The target was the mRNA-degrading endonuclease toxin of a MazEF toxin-antitoxin module from Streptomycetaceae.

Target sequence: MTEIQRGSVWRVPTVGRDRTVLVVQHNAVIKHHPGGVACLIIQEVEDARDTLLTVVIEEPVRGAVMASDGHQFRPLRFEQGKCLGYLSAEDMERVNTALRAALDL

Starting nanobody, numbered sequentially along the chain: QVQLQESGGGLVQAGGSLRLSCAVSGSIRGILSVDWYRQAPGKQRELVASLAIWLGPYYADSVKGRFTITRDNAKNTVYLQMNSLKPEDTAVYYCHAFKDTGSPYGSVDEYWGQGTQVTVSS

Here is the predicted structure of the unmutated complex.
């Protein structure tokens, strides 16, 4: 299985449907905290609110990431899922900037 | 640059309660989580409970329902309320924090307290 890392995009199974998620948990935390991995759900661009905390991406999938909408997924979900790729460094820095604003980092 | 100062450990009878405190000071902007670990003699250090940014509390299965982690932002203090204590909870308890460095790669700094002994007699 591909390692779960910050910046990776996954399709993960959930009840009733699959979700596409961006891993935003710091890699050190992933290695040391077995309870869950912090993610942002990647929504359809048409369904997302257009805010200063919304980041639209095109690769590895087209979608919208809202930095205020954190979710936690258990590592088992990723074992049952599929890694779709990584955000570019540029897109990940846009996400980092939004997370800092939303979380007062 | 971040200091973690634990208090509240001690000796307690089985079935009793203790509340541990972790006072967080220094350059606290960017703290991602404040966590409690424990280490019993001859065992590896294990995560007990965690408060991470915008996630709910996490608990190890062995303490779920008995331990509660909370935060007082005004005092920059994280608490571990330990109820229904058992002899197997005997360990040194460590406060721990991850702090975001601001790197685009999501690197962290890691901080540990000195530890506080919790001893649960049967």
């Amino acid at each position: 299985m591909t390692e779960i890392q910050r910046g990776s995009v996954w399709r993960v199974p959930t009840v009733g449907r699959d979700r596409t998620v961006l891993v935003v948990q710091h890699n050190a935390v992933i290695k040391h905290h077995p309870g869950g991995v912090a993610c942002l759900i990647i929504q359809e661009v048409e369904d997302a609110r257009d805010t200063l905390l919304t980041v639209v991406i095109e690769e590895p999938v087209r979608g919208a990431v809202m930095a205020s909408d954190g979710h936690q997924f258990r590592p088992l979900r990723f074992e049952q899922g599929k890694c779709l790729g990584y955000l570019s460094a540029e897109d990940m820095e846009r996400v980092n900037t939004a997370l800092r604003a939303a979380l007062d980092l | 640059q971040v200091q973690l100062q634990e208090s509240g450990g001690g000796l307690v009878q089985a079935g009793g309660s203790l509340r541990l405190s972790c006072a967080v000071s220094g350059s606290i902007r960017g703290i991602l989580s404040v966590d409690w670990y424990r280490q019993a003699p001859g065992k590896q250090r294990e995560l007990v409970a965690s408060l991470a940014i915008w996630l709910g509390p996490y608990y190890a299965d062995s303490v779920k329902g008995r331990f509660t982690i909370t935060r007082d932002n005004a005092k920059n203090t994280v608490y571990l309320q330990m109820n229904s204590l058992k002899p197997e909870d005997t360990a040194v308890y460590y406060c721990h924090a991850f702090k975001d460095t601001g790197s685009p790669y999501g690197s962290v700094d890691e901080y540990w307290g000195q530890g506080t002994q919790v001893t649960v007699s049967s």

All structures and effects on binding described here were computed with a model, and none was measured.

The first candidate changed the nanobody from Y to T at position 58 and from G to D at position 102, a pair predicted to be strongly deleterious. In the starting design, CDR2 residue Y58 lay against target P34 and G35, while the backbone of CDR3 residue G102 hydrogen-bonded to target R100. The candidate had no reliable pose, so the loss could not be traced, and the starting design remained the incumbent.

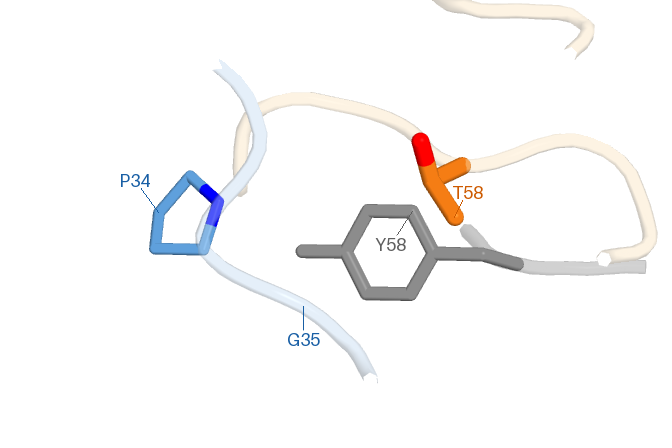
Y to T at position 58 beside target P34 and G35, with the old side chain gray, the new one orange and target residues blue. Throughout, dashed lines are the polar contacts of just the one model drawn; the text follows the consensus of the predictions, so the two can differ.

Three mutations followed: L to D at position 32, L to I at 55 and G to A at 102. Together they were predicted to be highly deleterious. The incumbent's L32, in CDR1, had rested on target H26, and its L55 on target A38 and Q72. Burying a charge in place of leucine may have been costly, but no dependable structure emerged to show it.

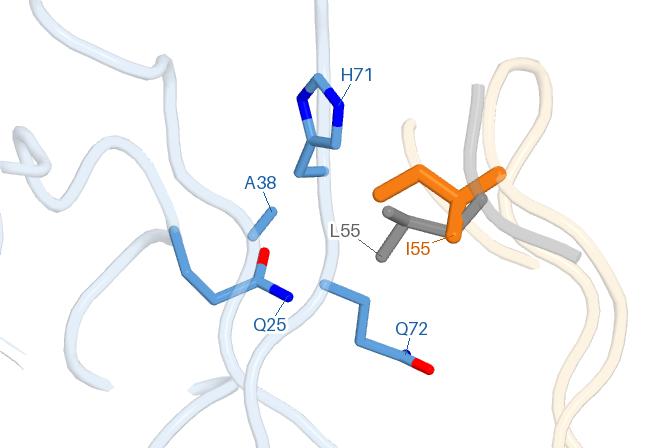
L to I at position 55, superposed on the incumbent's pose, near target A38 and Q72.

Combining Y to N at position 58, S to W at 107 and V to Y at 108 also gave a strongly deleterious prediction. Nanobody V108 had packed against target H26, which S107 only grazed. Two large rings might have crowded that spot, although the ring at 58 was removed at the same time and the pose was unresolved.

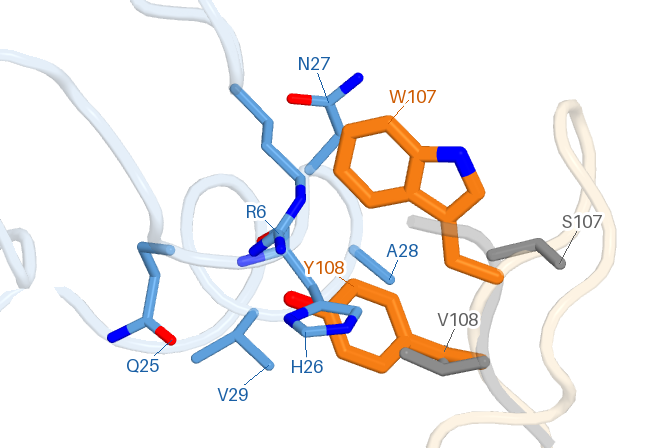
S to W at position 107 and V to Y at 108, overlaid on the incumbent's pose, near target H26 and A28.

L to E at position 32 with I to V at 53 was predicted to be deleterious. The mutations put a carboxylate where leucine had met target H26 and shortened the side chain touching target L103. Both plausibly reduced nonpolar packing, though the new arrangement was uncertain.

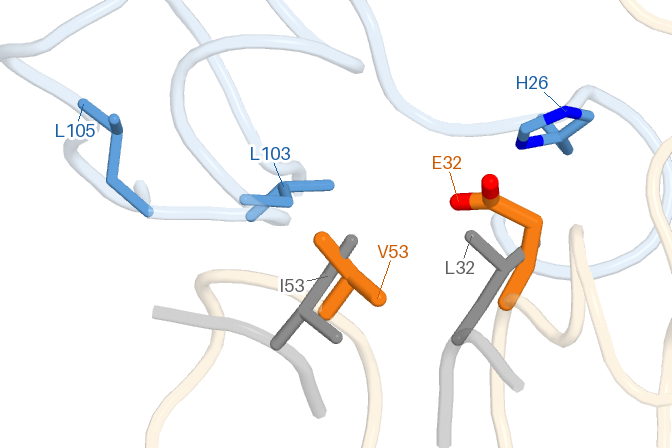
L to E at position 32 and I to V at 53, with target H26, L103 and L105.

The next candidate carried L to F at position 32, D to E at 35 and S to N at 50. Its predicted effect was severely deleterious. All three side chains grew near target histidines: position 32 beside H26, and positions 35 and 50 beside H33. Crowding was one possible cause, unconfirmed without a credible pose.

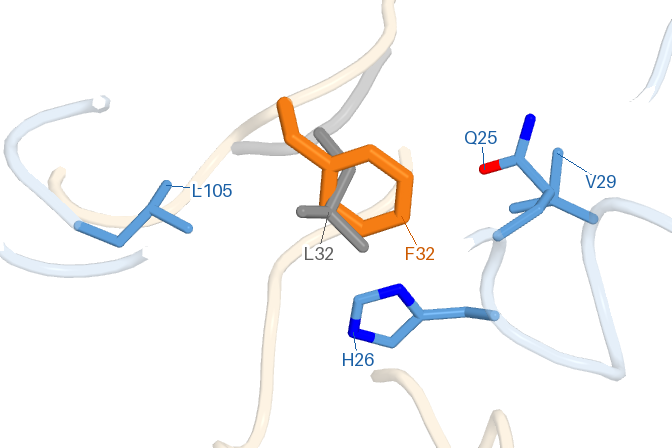
L to F at position 32, placed on the incumbent's pose, near target H26 and V29.

D to F at position 35, together with G to T at 56, was predicted to be beneficial, and this candidate became the incumbent. Nanobody D35 had touched only target H33, whereas the phenylalanine packed against both H32 and H33, whose flat rings make good partners for an aromatic side chain. Nanobody G56 had made no lasting contact, but T56 hydrogen-bonded to target Q72 through backbone and side chain. Either mutation, or both, could have supplied the gain.

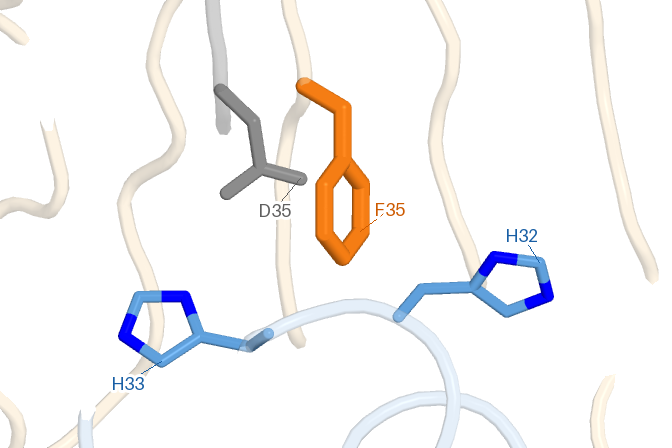
D to F at position 35, with target H32 and H33.

L to V at position 32, L to M at 55 and V to T at 108 were jointly predicted to be beneficial, and all were carried forward. Nanobody V32 kept target H26 but gave up L105. The flexible M55 exchanged target V37 and A38 for Q25 and G35, while T108 merely brushed target H26. Nearby, nanobody A52 settled against target V29 and H33, and the W54 backbone took up a hydrogen bond to target Q72 as the T56 backbone lost one. The benefit may have come from this reseating of CDR2.

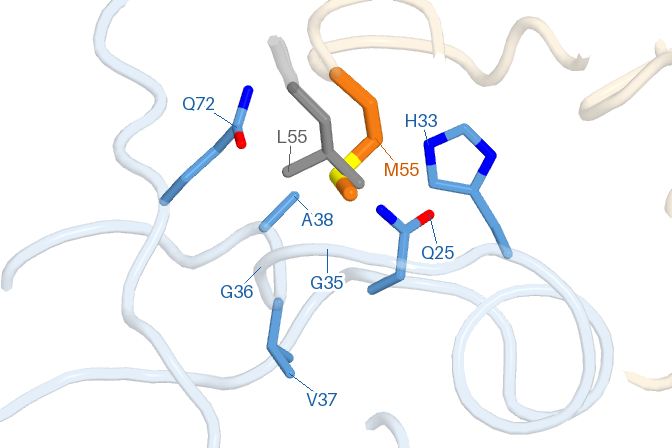
L to M at position 55 among target Q25, H33, G35, G36, V37, A38 and Q72.

In CDR3, F to Y at position 98, D to E at 100 and P to F at 104 drew a deleterious prediction. Nanobody Y98 retained packing on target A28 and H32 and added a hydrogen bond to H32, and E100 still hydrogen-bonded to target H26, though without packing on it. The clearest loss was at 104. Proline had lain against target A89 and E93, with a backbone hydrogen bond to N96, whereas phenylalanine found no stable contact.

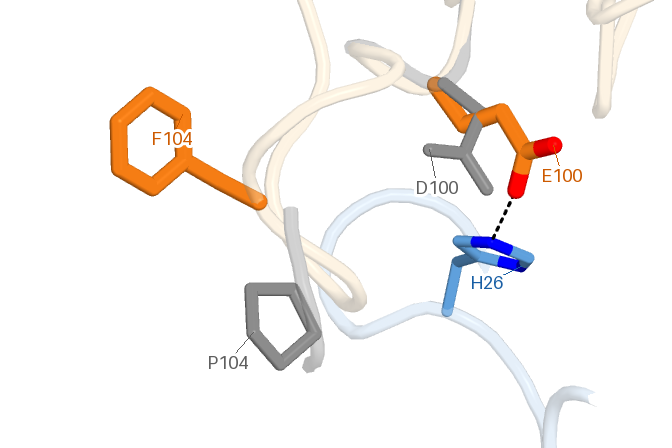
P to F at position 104 and D to E at 100, with target H26 and the old binder superposed on the new pose.

R to K at position 29 and P to N at 104 were predicted to be deleterious as a pair. Despite its positive charge, lysine did not reproduce the arginine's salt bridge to target D104, perhaps for lack of the longer, forked guanidinium end. Asparagine preserved the backbone bond to target N96 but lost the proline's packing on A89 and E93.

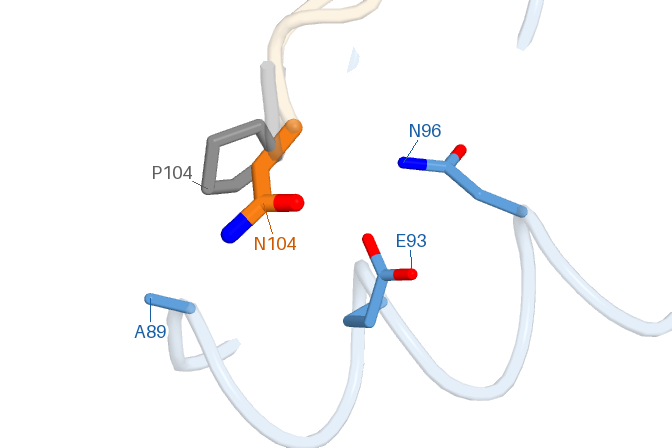
P to N at position 104, with target A89, E93 and N96.

For D to E at position 100 with Y to F at 105, the prediction was neutral, and the incumbent stayed. Nanobody E100 lost the hydrogen bond to target H26. The ring at 105 still packed on target G7, A89 and M92, but without its hydroxyl it no longer bonded to the backbone of L87 and A89. These polar contacts seemed dispensable, although a new backbone bond from nanobody I53 to target Q25 may have compensated.

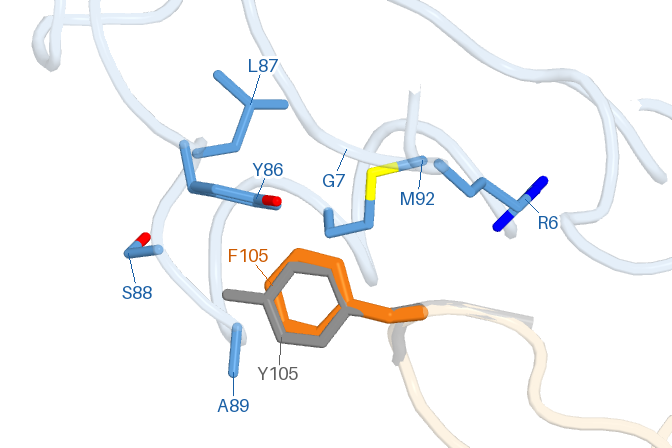
Y to F at position 105, with target G7, L87, A89 and M92.

Another candidate altered CDR1 with V to A at position 32, S to A at 33 and F to Y at 35. It was predicted to be strongly deleterious. The alanines trimmed side chains facing target H26 and V29, and tyrosine added a hydroxyl to the ring that had lain on target H32 and H33. No trustworthy pose was available to explain so large a response to modest changes.

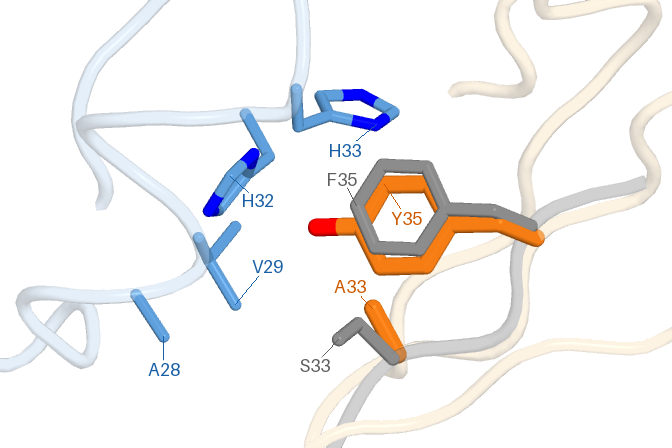
F to Y at position 35 and S to A at 33, overlaid on the incumbent's pose, with target V29, H32 and H33.

A strongly deleterious effect was predicted for S to V at position 33, Y to I at 58 and G to E at 106. Valine packed more fully on target V29, but isoleucine left target P34 for H33, and glutamate lost the glycine's faint contact with target R6 and H26. Nanobody F35 also lost target H33, and framework L47 lost P34, suggesting that the fit around this target loop had been disturbed.

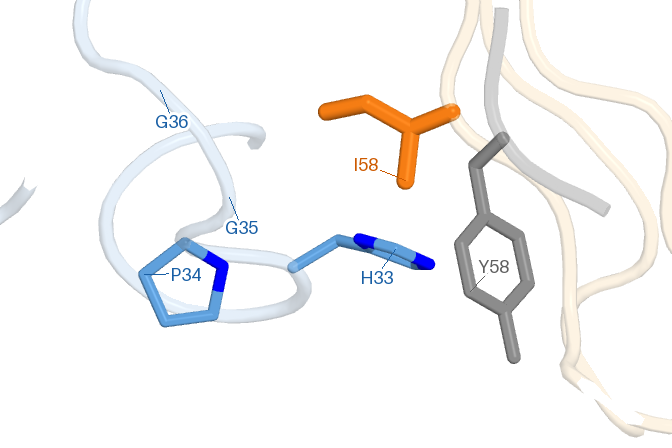
Y to I at position 58 beside target H33, P34, G35 and G36.

Restoring three starting residues, V to L at position 32, F to D at 35 and M to L at 55, was predicted to be deleterious. Leucine at 32 still met target H26, but aspartate at 35 lost target H32. Leucine at 55 returned to target V37 and A38, and nanobody A52 came away from target V29 and H33. Since T56 remained, the result suggested that it could not sustain the accumulated gains alone.

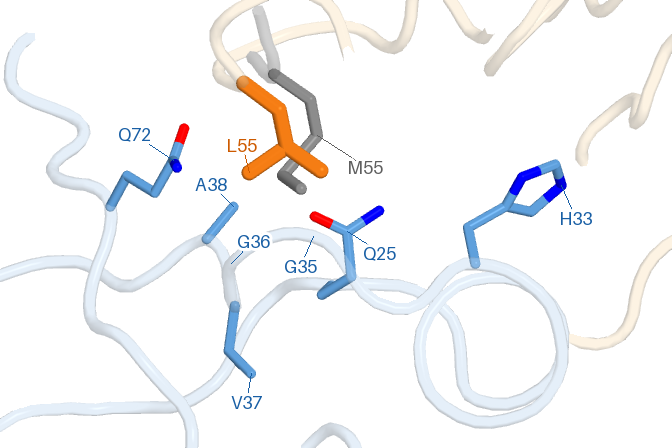
M to L at position 55, with target Q25, H33, V37, A38 and Q72.

W to I at position 54, G to I at 102 and P to E at 104 made a combination predicted to be severely deleterious. Nanobody W54 had occupied a hydrophobic patch formed by target V24, A38, L99 and L103, which isoleucine might cover poorly. Glutamate at 104 risked repulsion from target E93. Both explanations remained conjecture because the pose was unreliable.

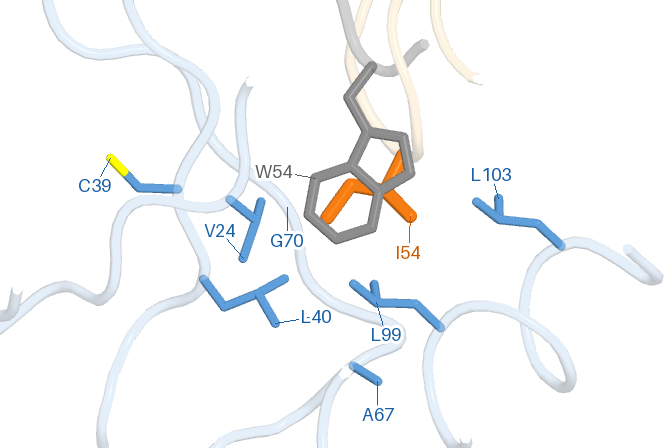
W to I at position 54, with target V24, L40, L99 and L103.

With S to H at position 50, P to Y at 104 and Y to N at 105, the predicted outcome was strongly deleterious. Tyrosine at 104 kept the proline's contacts, so proline was not the only residue able to make them. Histidine, however, lost the serine's hydrogen bond to target H33. Asparagine at 105 abandoned the packing on target G7, A89 and M92, along with the bonds to the target backbone. Since phenylalanine had been tolerated there, the ring probably mattered more than the hydroxyl.

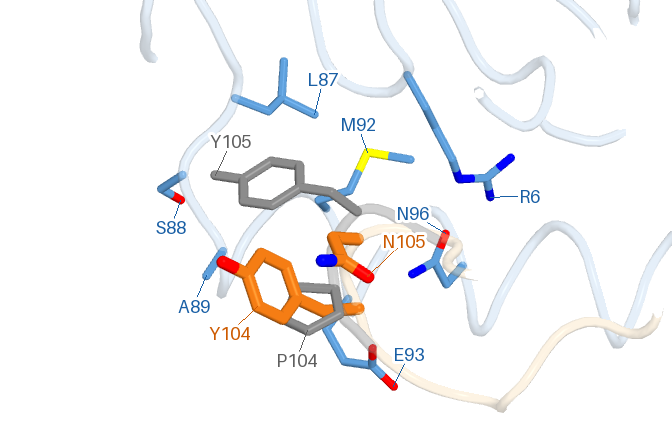
P to Y at position 104 and Y to N at 105, with target L87, A89, M92, E93 and N96.

W to F at position 54, M to A at 55 and T to V at 108 were predicted to be beneficial, and the candidate replaced the incumbent. Nanobody F54 kept target A38, L99 and L103 and reached L40 and G70, though its backbone bond to Q72 disappeared. Its neighbor I53 took over target V24, and V108 again packed on target H26. Alanine at 55 made no persistent contact, so the methionine's broad footprint was not needed in this setting. The smaller pair may have let CDR2 fit the hydrophobic patch better, but no mutation was isolated.

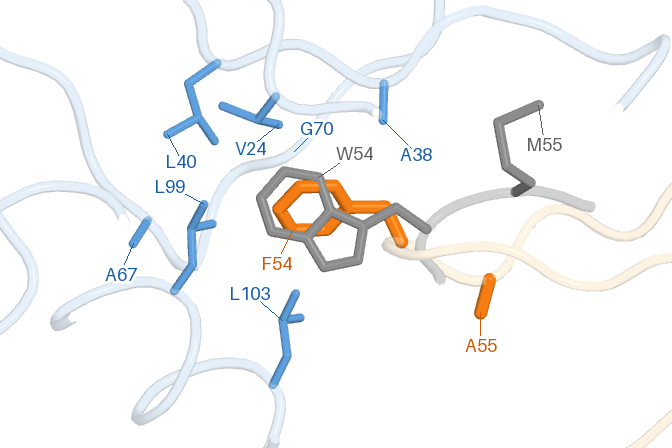
W to F at position 54 and M to A at 55, with target V24, A38, L40, G70, L99 and L103.

The set of T to H at position 56, Y to D at 58 and F to L at 98 was predicted to be highly deleterious. Histidine scarcely reached target Q72, on which threonine had packed, and aspartate moved from target P34 to H33. Leucine lost target H32 and only skimmed A28 and V29. Nanobody F35 lost target H32 as well, hinting that the two phenylalanines had supported each other there.

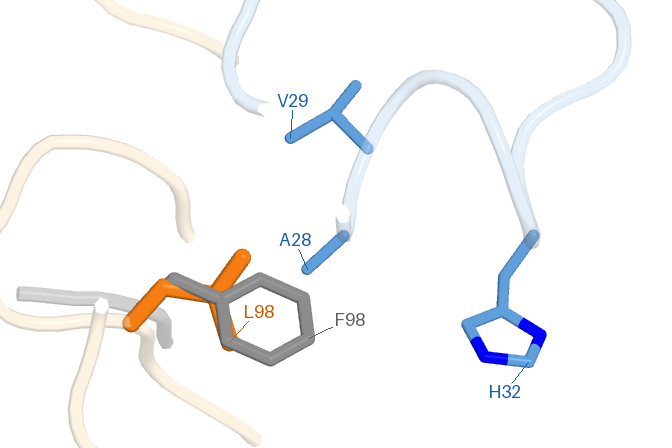
F to L at position 98, with target A28, V29 and H32.

S to N at position 33, Y to F at 58 and F to E at 98 likewise received a strongly deleterious prediction. The original residues had packed on target V29, on P34, and on A28 and H32, respectively. Replacing the ring at 98 with a charge was the most drastic change, but with the pose undetermined, even the conservative mutation at 58 could not be cleared.

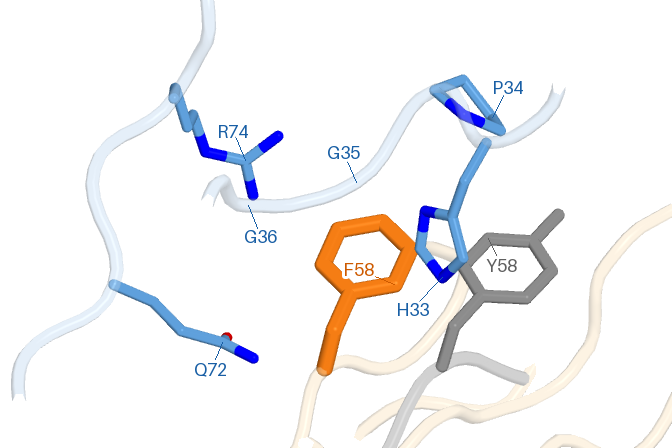
Y to F at position 58, with target H33, P34 and G35.

F to Q at position 35 with A to H at 52 was predicted to be strongly deleterious. The bulkier residue at 52 left target H33 to pack on V29 and Q25, and hydrogen-bonded to Q25. Glutamine kept none of the phenylalanine's contacts with target H32 and H33, and nanobody S50 lost its bond to H33. The new contacts apparently could not make up for releasing the histidine pair.

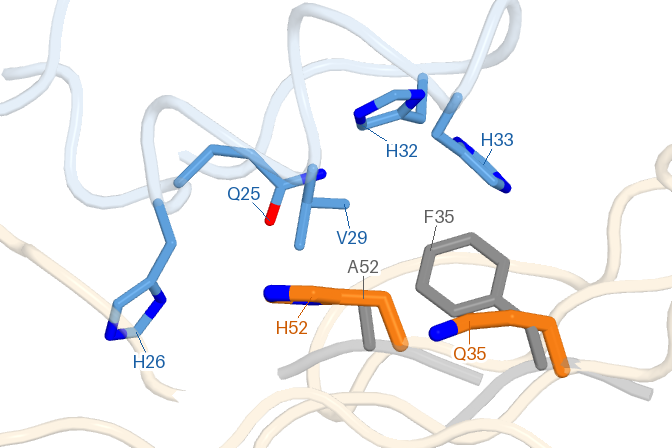
A to H at position 52 and F to Q at 35, with target Q25, V29, H32 and H33.

The best design overall was the standing incumbent, which differed from the start by L to V at position 32, D to F at 35, W to F at 54, L to A at 55 and G to T at 56. It was predicted to bind far better than the starting nanobody, with a confidently modelled interface.

Final sequence: QVQLQESGGGLVQAGGSLRLSCAVSGSIRGIVSVFWYRQAPGKQRELVASLAIFATPYYADSVKGRFTITRDNAKNTVYLQMNSLKPEDTAVYYCHAFKDTGSPYGSVDEYWGQGTQVTVSS

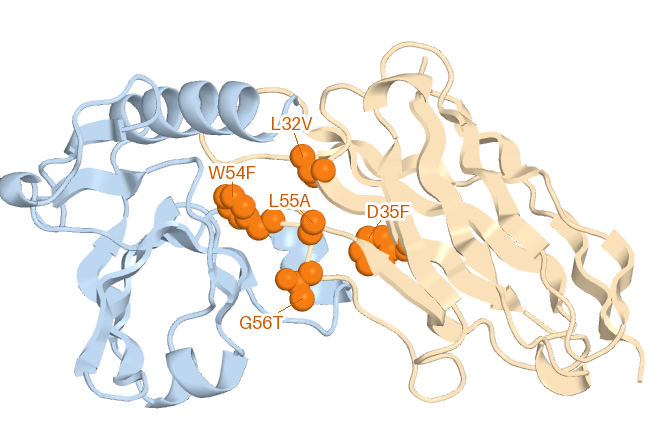
The final complex, with the target pale blue, the binder pale orange and side chains that differ from the start shown as orange spheres.

The predictions favored nonpolar and aromatic packing on three parts of this target, although mutations always came in groups and individual preferences remained inferences. The hydrophobic patch of target V24, A38, L40, L99 and L103 suited nanobody I53 and a ring at 54, best as phenylalanine beside alanine at 55. The target stretch from H26 to P34 suited phenylalanines at nanobody positions 35 and 98, tyrosine at 58 and compact residues at 32, 33, 50, 52 and 108. The surface around target A89, M92 and E93 suited nanobody P104 and an aromatic ring at 105.

Among polar contacts, the predictions favored keeping nanobody R29 opposite target D104 and S50 bonded to target H33, with T56 resting on target Q72. The side-chain hydrogen bonds from nanobody positions 100 and 105 appeared more negotiable. The predictions argued against acidic replacements at packing positions such as 32, 58 and 98, added bulk at 50 and 52, replacing G102, and giving up the rings at 35, 54, 58, 98 and 105.